# Fitting a minibinder to the surface of FliL

The binder covers a patch of FliL, a flagellar protein from Gammaproteobacteria, where a helix lies beside a strand and a glycine-rich loop. The helix presents hydrophobic side chains flanked by arginines, while the strand and loop offer a mixture of polar and nonpolar groups.

Target sequence: MRFAAINLLLALSLMLAPAGTPPAQASSDVFYIPLQPAFVTNYGGPGRLKYVKVDMTVMVEGARAATAVEQQMPLIRNTIVLNLARQNENNVVTASGQERIRQQMLQVLQEAMEREVGQPVIREVLFTNFIFQN

Starting minibinder, 72 residues: MEEKRKKAIKYLREAAEELAELYKNGEISAEQALSTLALVHLTYPRIYLGGPDEELTKEYEKIKEKLKEALQ

Predicted structure:
Amino acid sequence: MRFAAINLLLALSLMLAPAGTPPAQASSDVFYIPLQPAFVTNYGGPGRLKYVKVDMTVMVEGARAATAVEQQMPLIRNTIVLNLARQNENNVVTASGQERIRQQMLQVLQEAMEREVGQPVIREVLFTNFIFQN
Amino acid sequence: MEEKRKKAIKYLREAAEELAELYKNGEISAEQALSTLALVHLTYPRIYLGGPDEELTKEYEKIKEKLKEALQ
């Protein structure tokens, strides 16, 4: 009896024989979208201007989400630049700080997209390069 | 196109407003606020407008002056 394997998954067995495609076609394709060019901006608050360069990629699910990212690129890049500008030196120069920036960046981007297009859209933020000069 | 330009102007204005708030909260310096606004402005012609845009530049100068007032 494998009826639960279709859409109900009540059996929830590892015997996930493909019974069809209905729910699976609603999601699936993952898109990694590089945000080019890299982000160069100031950080560190009062005092001497210091520079950070960040290469970023965002991950989304579905072609509609990928299109939304392309259409909202000015909002996305603006949000990133402003979030980087507010970071203190400790967040920029340490690995744990950079991970906090990445998590915060995901949150602020999701909030911006929710406001603009009604959905968070972005599932993950990746820093593919993170260079700072102090 | 006009809609892309309007959107770029909108986000540039919003960026200036947020930069003014960050300054008032002590999170950034006045120099950092102005430098960041300039970087945001330089990005929009490349991404959305395909080159220099006279109207965007005109609005940027107005927005920059308003930001300068908020920084004083």
């Amino acid at each position: 009896m494998r009826f639960a394997a279709i859409n109900l998954l009540l059996a929830l067995s590892l015997m996930l024989a493909p019974a069809g495609t209905p729910p699976a076609q609603a999601s699936s394709d993952v898109f990694y979208i590089p945000l080019q060019p890299a982000f160069v901006t100031n950080y560190g608050g009062p005092g001497r201007l210091k520079y950070v360069k960040v290469d970023m990629t965002v991950m989304v699910e579905g072609a509609r989400a990928a299109t939304a990212v392309e259409q909202q690129m000015p909002l996305i890049r603006n949000t990133i630049v402003l979030n980087l500008a507010r970071q203190n030196e400790n967040n920029v120069v340490t690995a744990s700080g950079q991970e906090r920036i990445r998590q915060q960046m995901l949150q602020v981007l999701q909030e911006a997209m929710e406001r603009e297009v009604g959905q968070p859209v972005i599932r993950e933020v990746l820093f593919t390069n993170f260079i700072f000069q102090n | 196109m006009e809609e892309k330009r309007k959107k770029a102007i909108k986000y540039l204005r919003e960026a200036a407003e947020e930069l003014a708030e960050l300054y008032k909260n002590g999170e950034i310096s006045a120099e950092q606020a102005l430098s960041t606004l300039a970087l945001v402005h330089l990005t929009y012609p490349r991404i959305y407008l395909g080159g220099p845009d006279e109207e965007l530049t005109k609005e940027y100068e107005k927005i920059k002056e308003k930001l300068k007032e908020a920084l004083q």

Every structure and binding verdict here is a prediction from a modeled interface, not a measurement. The binder meets FliL with two helices and their connecting loop. Each design makes replacements in the current lead, the best binder so far.

## 1. Position 11

What happens on changing Tyr11 to Phe in the binder's first helix?

Prediction: The replacement is tolerated, with no gain, so the starting design remains the current lead. Removing the hydroxyl costs a hydrogen bond to target Glu116, but the ring rests against that residue and target Leu75, which may compensate.

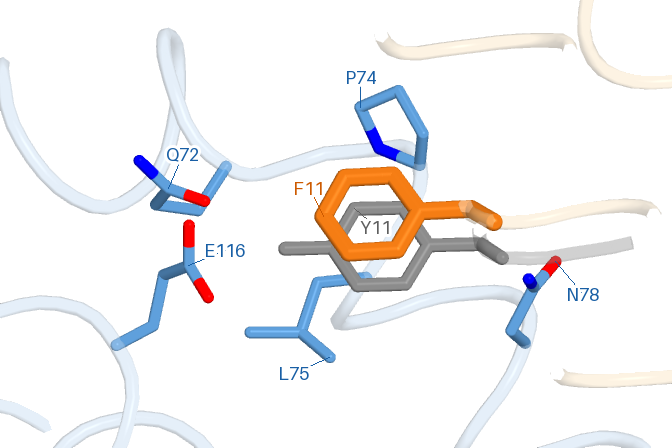
Tyr11 to Phe, with the old side chain gray, the new one orange, and target residues including Leu75 and Glu116 blue. Each close-up shows one of several predicted models, with close polar atoms joined by dashes; the text follows the consensus of the predictions, so the two can differ.

## 2. Positions 40 and 48

How does the second helix respond to Val40 to Ala with Tyr48 to Asp?

Prediction: The pair underperforms in silico and is dropped. Val40 originally touches target Val81, and Tyr48 lies against target Pro74. The variant cannot be placed reliably, so lost hydrophobic packing is only a plausible explanation.

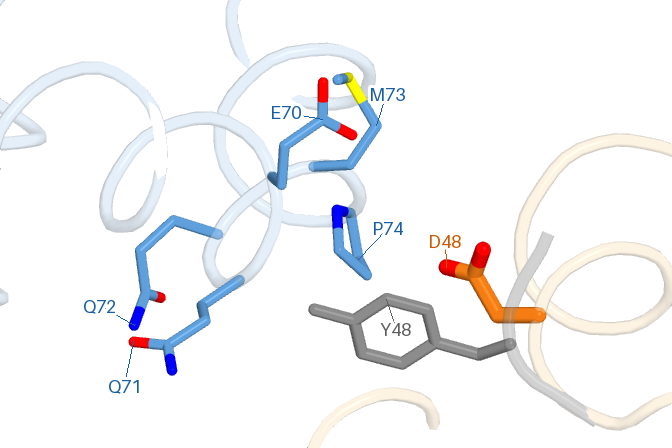
Tyr48 to Asp, overlaid on the earlier pose near target Met73 and Pro74.

## 3. Positions 19, 27 and 32

What follows from Leu19 to His, Glu27 to Arg and Gln32 to Val?

Prediction: The combination is strongly damaging and is discarded. In the current lead, these positions meet target Leu82, Arg86 and Leu49, respectively. The new arrangement is uncertain, though turning Glu27's salt bridge into a pairing of positive charges could contribute.

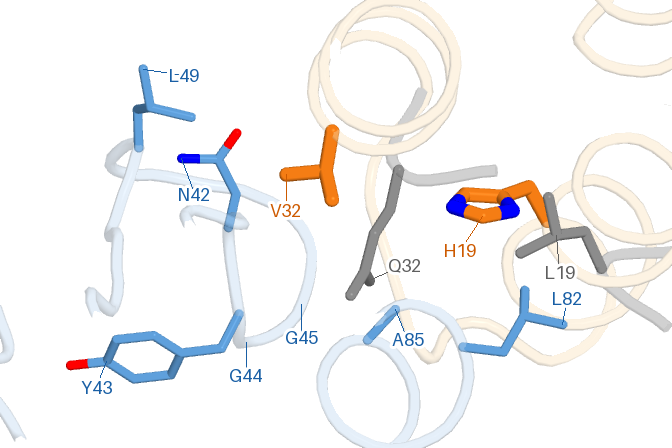
Gln32 to Val and Leu19 to His, with target Leu49, Leu82 and Ala85.

## 4. Positions 18, 22 and 46

What about Glu18 to Trp, Leu22 to Trp and Arg46 to Val?

Prediction: The effect is neutral, and the current lead stands. Trp18 keeps the contact with target Leu82, while Trp22 touches it as well as target Arg86. Position 46 has no consistent partner before or after. Extra bulk here apparently adds little.

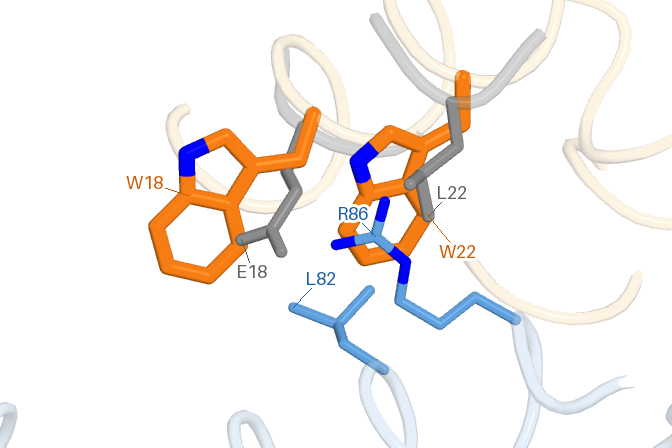
Leu22 to Trp and Glu18 to Trp beside target Leu82 and Arg86.

## 5. Position 19

How does Leu19 to Phe fare in the first helix?

Prediction: It underperforms in silico, so leucine stays. Leu19 nestles against target Leu82. A rigid ring may fit that space poorly, although the variant has no dependable pose to confirm this.

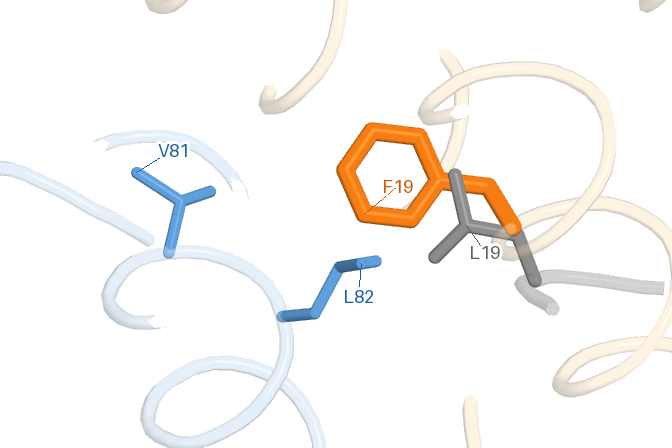
Leu19 to Phe near target Val81 and Leu82.

## 6. Positions 15 and 27

What comes of pairing Ala15 to Gly with Glu27 to Ala?

Prediction: The effect is strongly negative, and neither is kept. Ala15 grazes target Asn78 and Leu82, while Glu27 pairs with target Arg86. Glycine could loosen the first helix and alanine cannot form the salt bridge, but the variant's placement is unresolved.

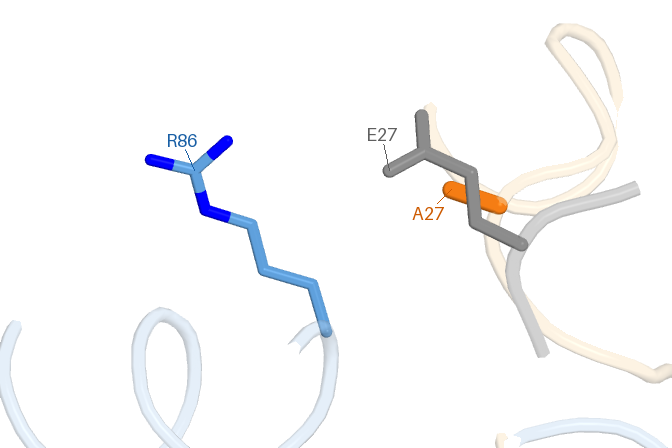
Glu27 to Ala beside target Arg86.

## 7. Position 28

How does the binder's loop take Ile28 to Trp?

Prediction: The replacement is damaging and is set aside. Ile28 makes only glancing contact with target Gly45, Ala85 and Arg86. Tryptophan may be too large for this junction, though no trustworthy pose emerges.

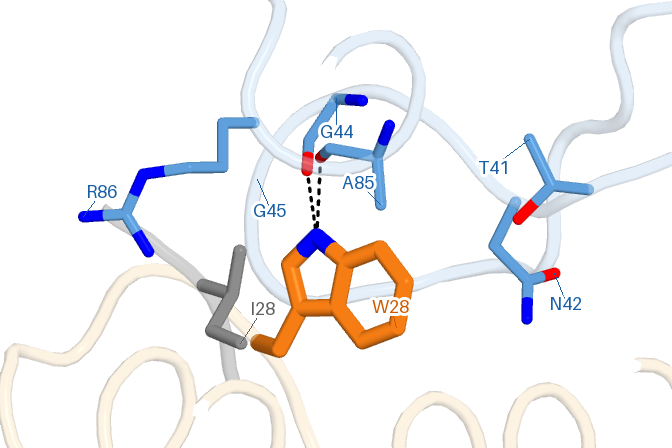
Ile28 to Trp among target Gly45, Ala85 and Arg86.

## 8. Position 39

What does Leu39 to Ile do in the second helix?

Prediction: It is advantageous, and this design becomes the current lead. Both isomers lean on Thr41 in the target's strand, so the contacts do not explain the gain.

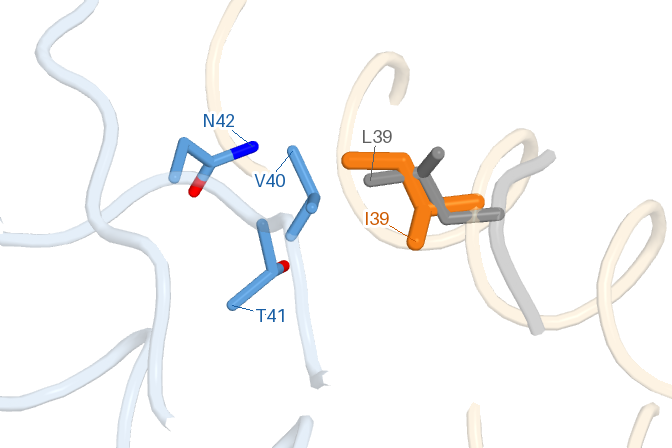
Leu39 to Ile against target Val40, Thr41 and Asn42.

## 9. Position 32

What results from Gln32 to Phe, early in the second helix?

Prediction: The effect is negative, so glutamine stays. Gln32 hydrogen-bonds to the backbone of target Tyr43 and Gly45. Phenylalanine offers only packing, against target Asn42, Tyr43, Leu49 and Ala85, and binder Glu27 loses its salt bridge. This site seems to prefer a hydrogen-bonding side chain.

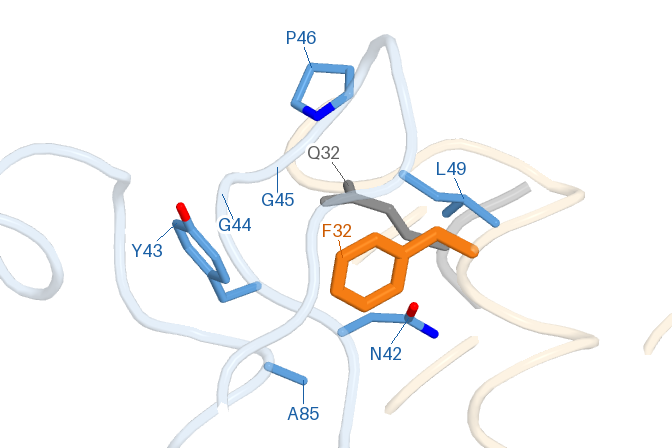
Gln32 to Phe near target Tyr43, Gly45 and Leu49.

## 10. Positions 7, 26 and 48

How do Lys7 to Arg, Gly26 to Leu and Tyr48 to Arg fare together?

Prediction: They underperform badly in silico and are dropped. Beforehand, Lys7 hydrogen-bonds to target Gln72, Tyr48 covers target Pro74, and Gly26 has no regular partner. With the new pose uncertain, losing the ring or the loop's flexible glycine are both possible causes.

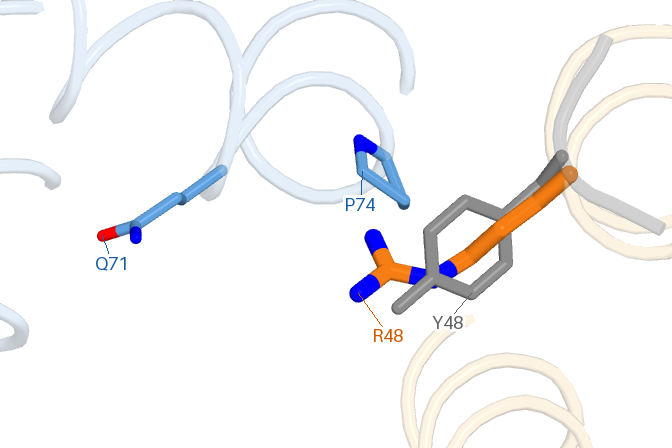
Tyr48 to Arg, overlaid on the earlier pose near target Gln71 and Pro74.

## 11. Position 43

What is the effect of Thr43 to Asp in the second helix?

Prediction: The effect is positive, and the replacement is carried forward. Threonine has no lasting contact, whereas aspartate forms a salt bridge with target Arg77. That pairing probably explains the gain, even though binder Arg46 now sits near the same positive charge.

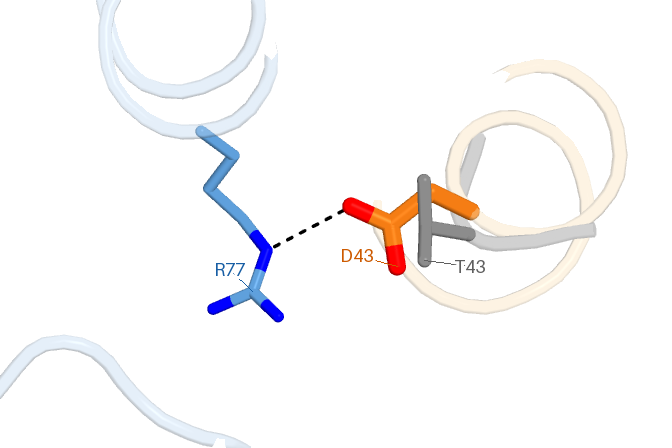
Thr43 to Asp beside target Arg77.

## 12. Positions 32 and 47

What happens with Gln32 to Asn plus Ile47 to Thr?

Prediction: This design outperforms the current lead in silico and replaces it. The shorter amide trades hydrogen bonds to the backbone of target Tyr43 and Ala85 for bonds to target Asn42, Gly45 and Gly47. Binder Ile28 and Ser29 also engage the target's loop, while Thr47 keeps isoleucine's partners, target Pro37 and Arg77. A closer loop fit is plausible, but neither replacement is tested alone.

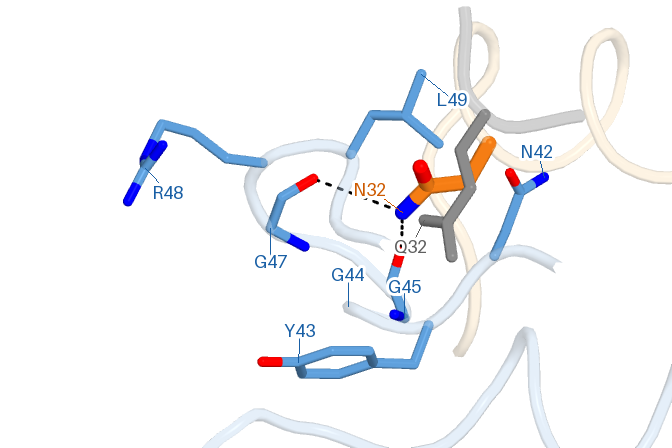
Gln32 to Asn with target Asn42, Gly45 and Gly47.

## 13. Positions 29 and 36

Where do Ser29 to Asp and Thr36 to Ile take the design?

Prediction: The pair is severely damaging and is discarded. Position 29 exchanges its backbone hydrogen bond with target Gly45 for a bond to target Gly47. Ile36 touches target Asn42 but lacks the hydroxyl that threonine bonds to it with. Either change could unsettle the fit.

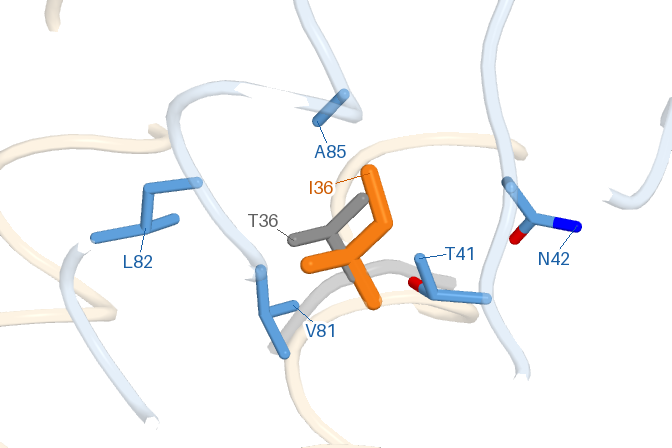
Thr36 to Ile near target Asn42 and Ala85.

## 14. Position 36

What about Thr36 to Phe alone?

Prediction: The effect is strongly negative, so threonine stays. The ring reaches target Thr41 and Val81, but the hydrogen bond to target Asn42 disappears and binder Ile28 loses its packing. Both replacements tried here are consistent with a need for a small polar side chain.

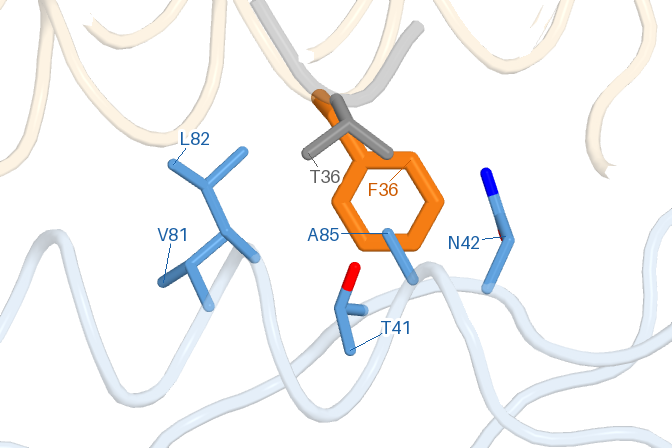
Thr36 to Phe among target Thr41, Asn42, Val81 and Ala85.

## 15. Positions 7, 11 and 35

How do Lys7 to Arg, Tyr11 to Phe and Ser35 to Asn combine?

Prediction: The set is advantageous and joins the current lead. Lys7 only brushes target Gln71 and Gln72, whereas arginine hydrogen-bonds to both and forms a salt bridge with target Glu116. Phe11 gives up the hydroxyl's bonds but retains its packing. Asn35 keeps serine's bond to target Asn42 and also presses against that residue. The credit cannot be divided among them.

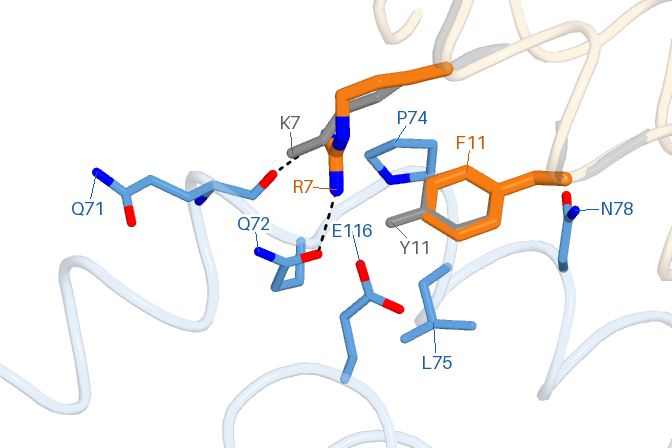
Tyr11 to Phe and Lys7 to Arg near target Gln72, Leu75 and Glu116.

## 16. Positions 32, 39 and 47

What follows from Asn32 to Gln, Ile39 to Leu and Thr47 to Ile?

Prediction: Restoring these starting residues is highly damaging, and the current lead stands. Position 32 loses its hydrogen bonds to target Asn42, Gly45 and Gly47, position 39 loses touch with target Val81, and position 47 keeps its partners. This agrees with designs 8 and 12.

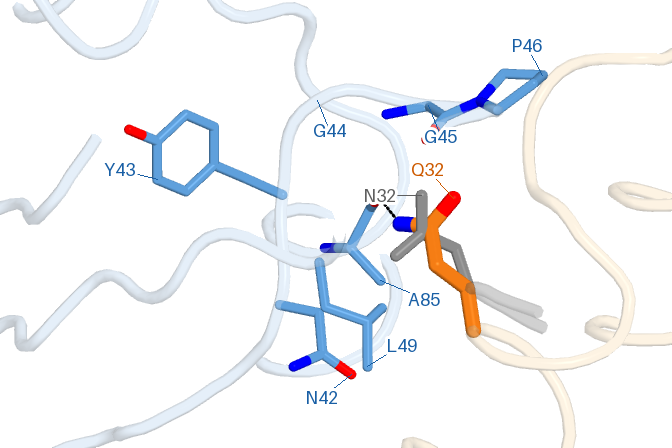
Asn32 to Gln with target Asn42, Gly45 and Ala85.

## 17. Positions 11 and 44

What comes of Phe11 to Leu with Tyr44 to Phe?

Prediction: The pair outperforms the current lead in silico, and both are kept. Leu11 still contacts target Pro74 and Leu75, and Phe44 still covers that proline. Both positions lose hydrogen bonds to target Asn78, and Leu11 no longer reaches target Glu116, so the contacts offer no clear reason for the gain.

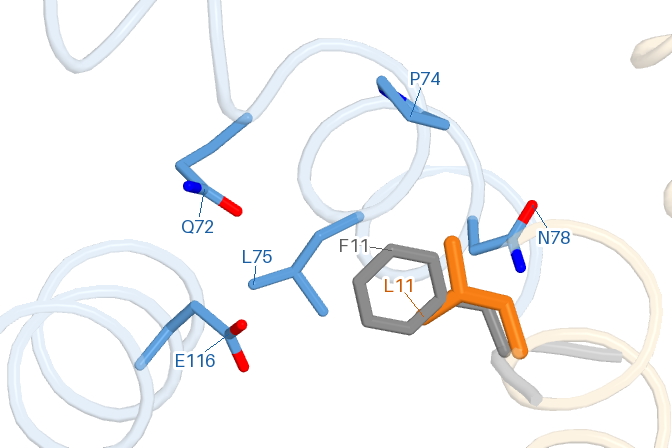
Phe11 to Leu beside target Pro74, Leu75 and Asn78.

## 18. Position 31

How does Glu31 to Ser fare near the start of the second helix?

Prediction: It is tolerated but not adopted. Glutamate lies against target Leu49, which serine scarcely reaches, suggesting that this contact contributes little.

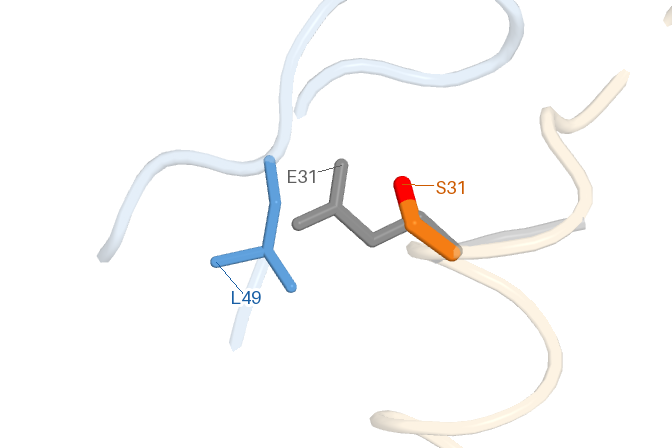
Glu31 to Ser beside target Leu49.

## 19. Position 31

What does Glu31 to Val do?

Prediction: The effect is neutral, and glutamate stays. Valine preserves the contact with target Leu49 without a charge, so neither charge nor packing appears decisive here.

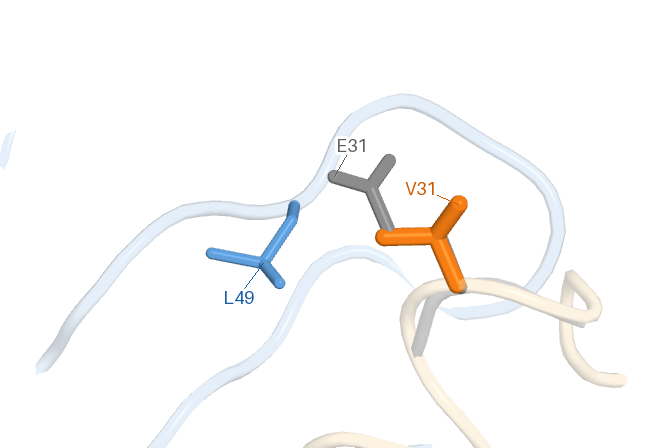
Glu31 to Val beside target Leu49.

## What the predictions favor against FliL

Design 17 is the overall best and far outperforms the start in silico, with a confidently modeled interface. It carries Arg7, Leu11, Asn32, Asn35, Ile39, Asp43, Phe44 and Thr47.

Final sequence: MEEKRKRAIKLLREAAEELAELYKNGEISAENALNTLAIVHLDFPRTYLGGPDEELTKEYEKIKEKLKEALQ

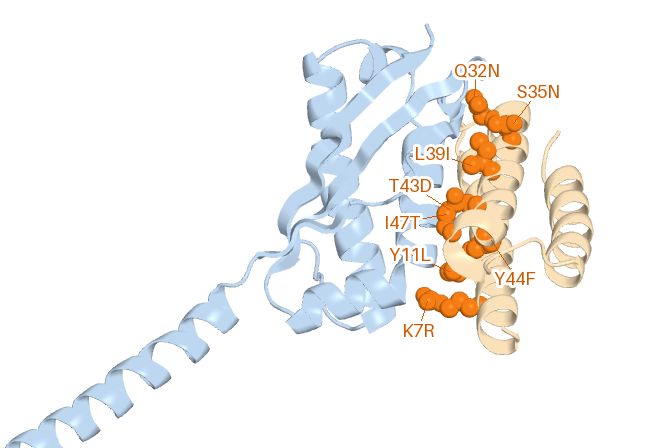
The final complex, with the target pale blue, the binder pale orange, and side chains that differ from the start as orange spheres.

Around target Asn42 and the glycine-rich loop, the predictions favor compact hydrogen-bonding side chains, supplied by binder Asn32, Asn35 and Thr36. Along the target's helix they favor hydrophobic cover: binder Leu11, Phe44 and Tyr48 around target Pro74, and binder Ile39 and Val40 against target Val81. Complementary charges border this core, with binder Asp43, Glu27 and Arg7 meeting target Arg77, Arg86 and Glu116, respectively. Of these, only Asp43 is tested alone.

Binder positions 18, 22 and 31 appear permissive. The predictions argue against aromatic bulk at binder positions 19, 28, 32 and 36. More tentatively, since the evidence comes from combined replacements, they also disfavor removing the binder's Glu27 charge or Tyr48 ring.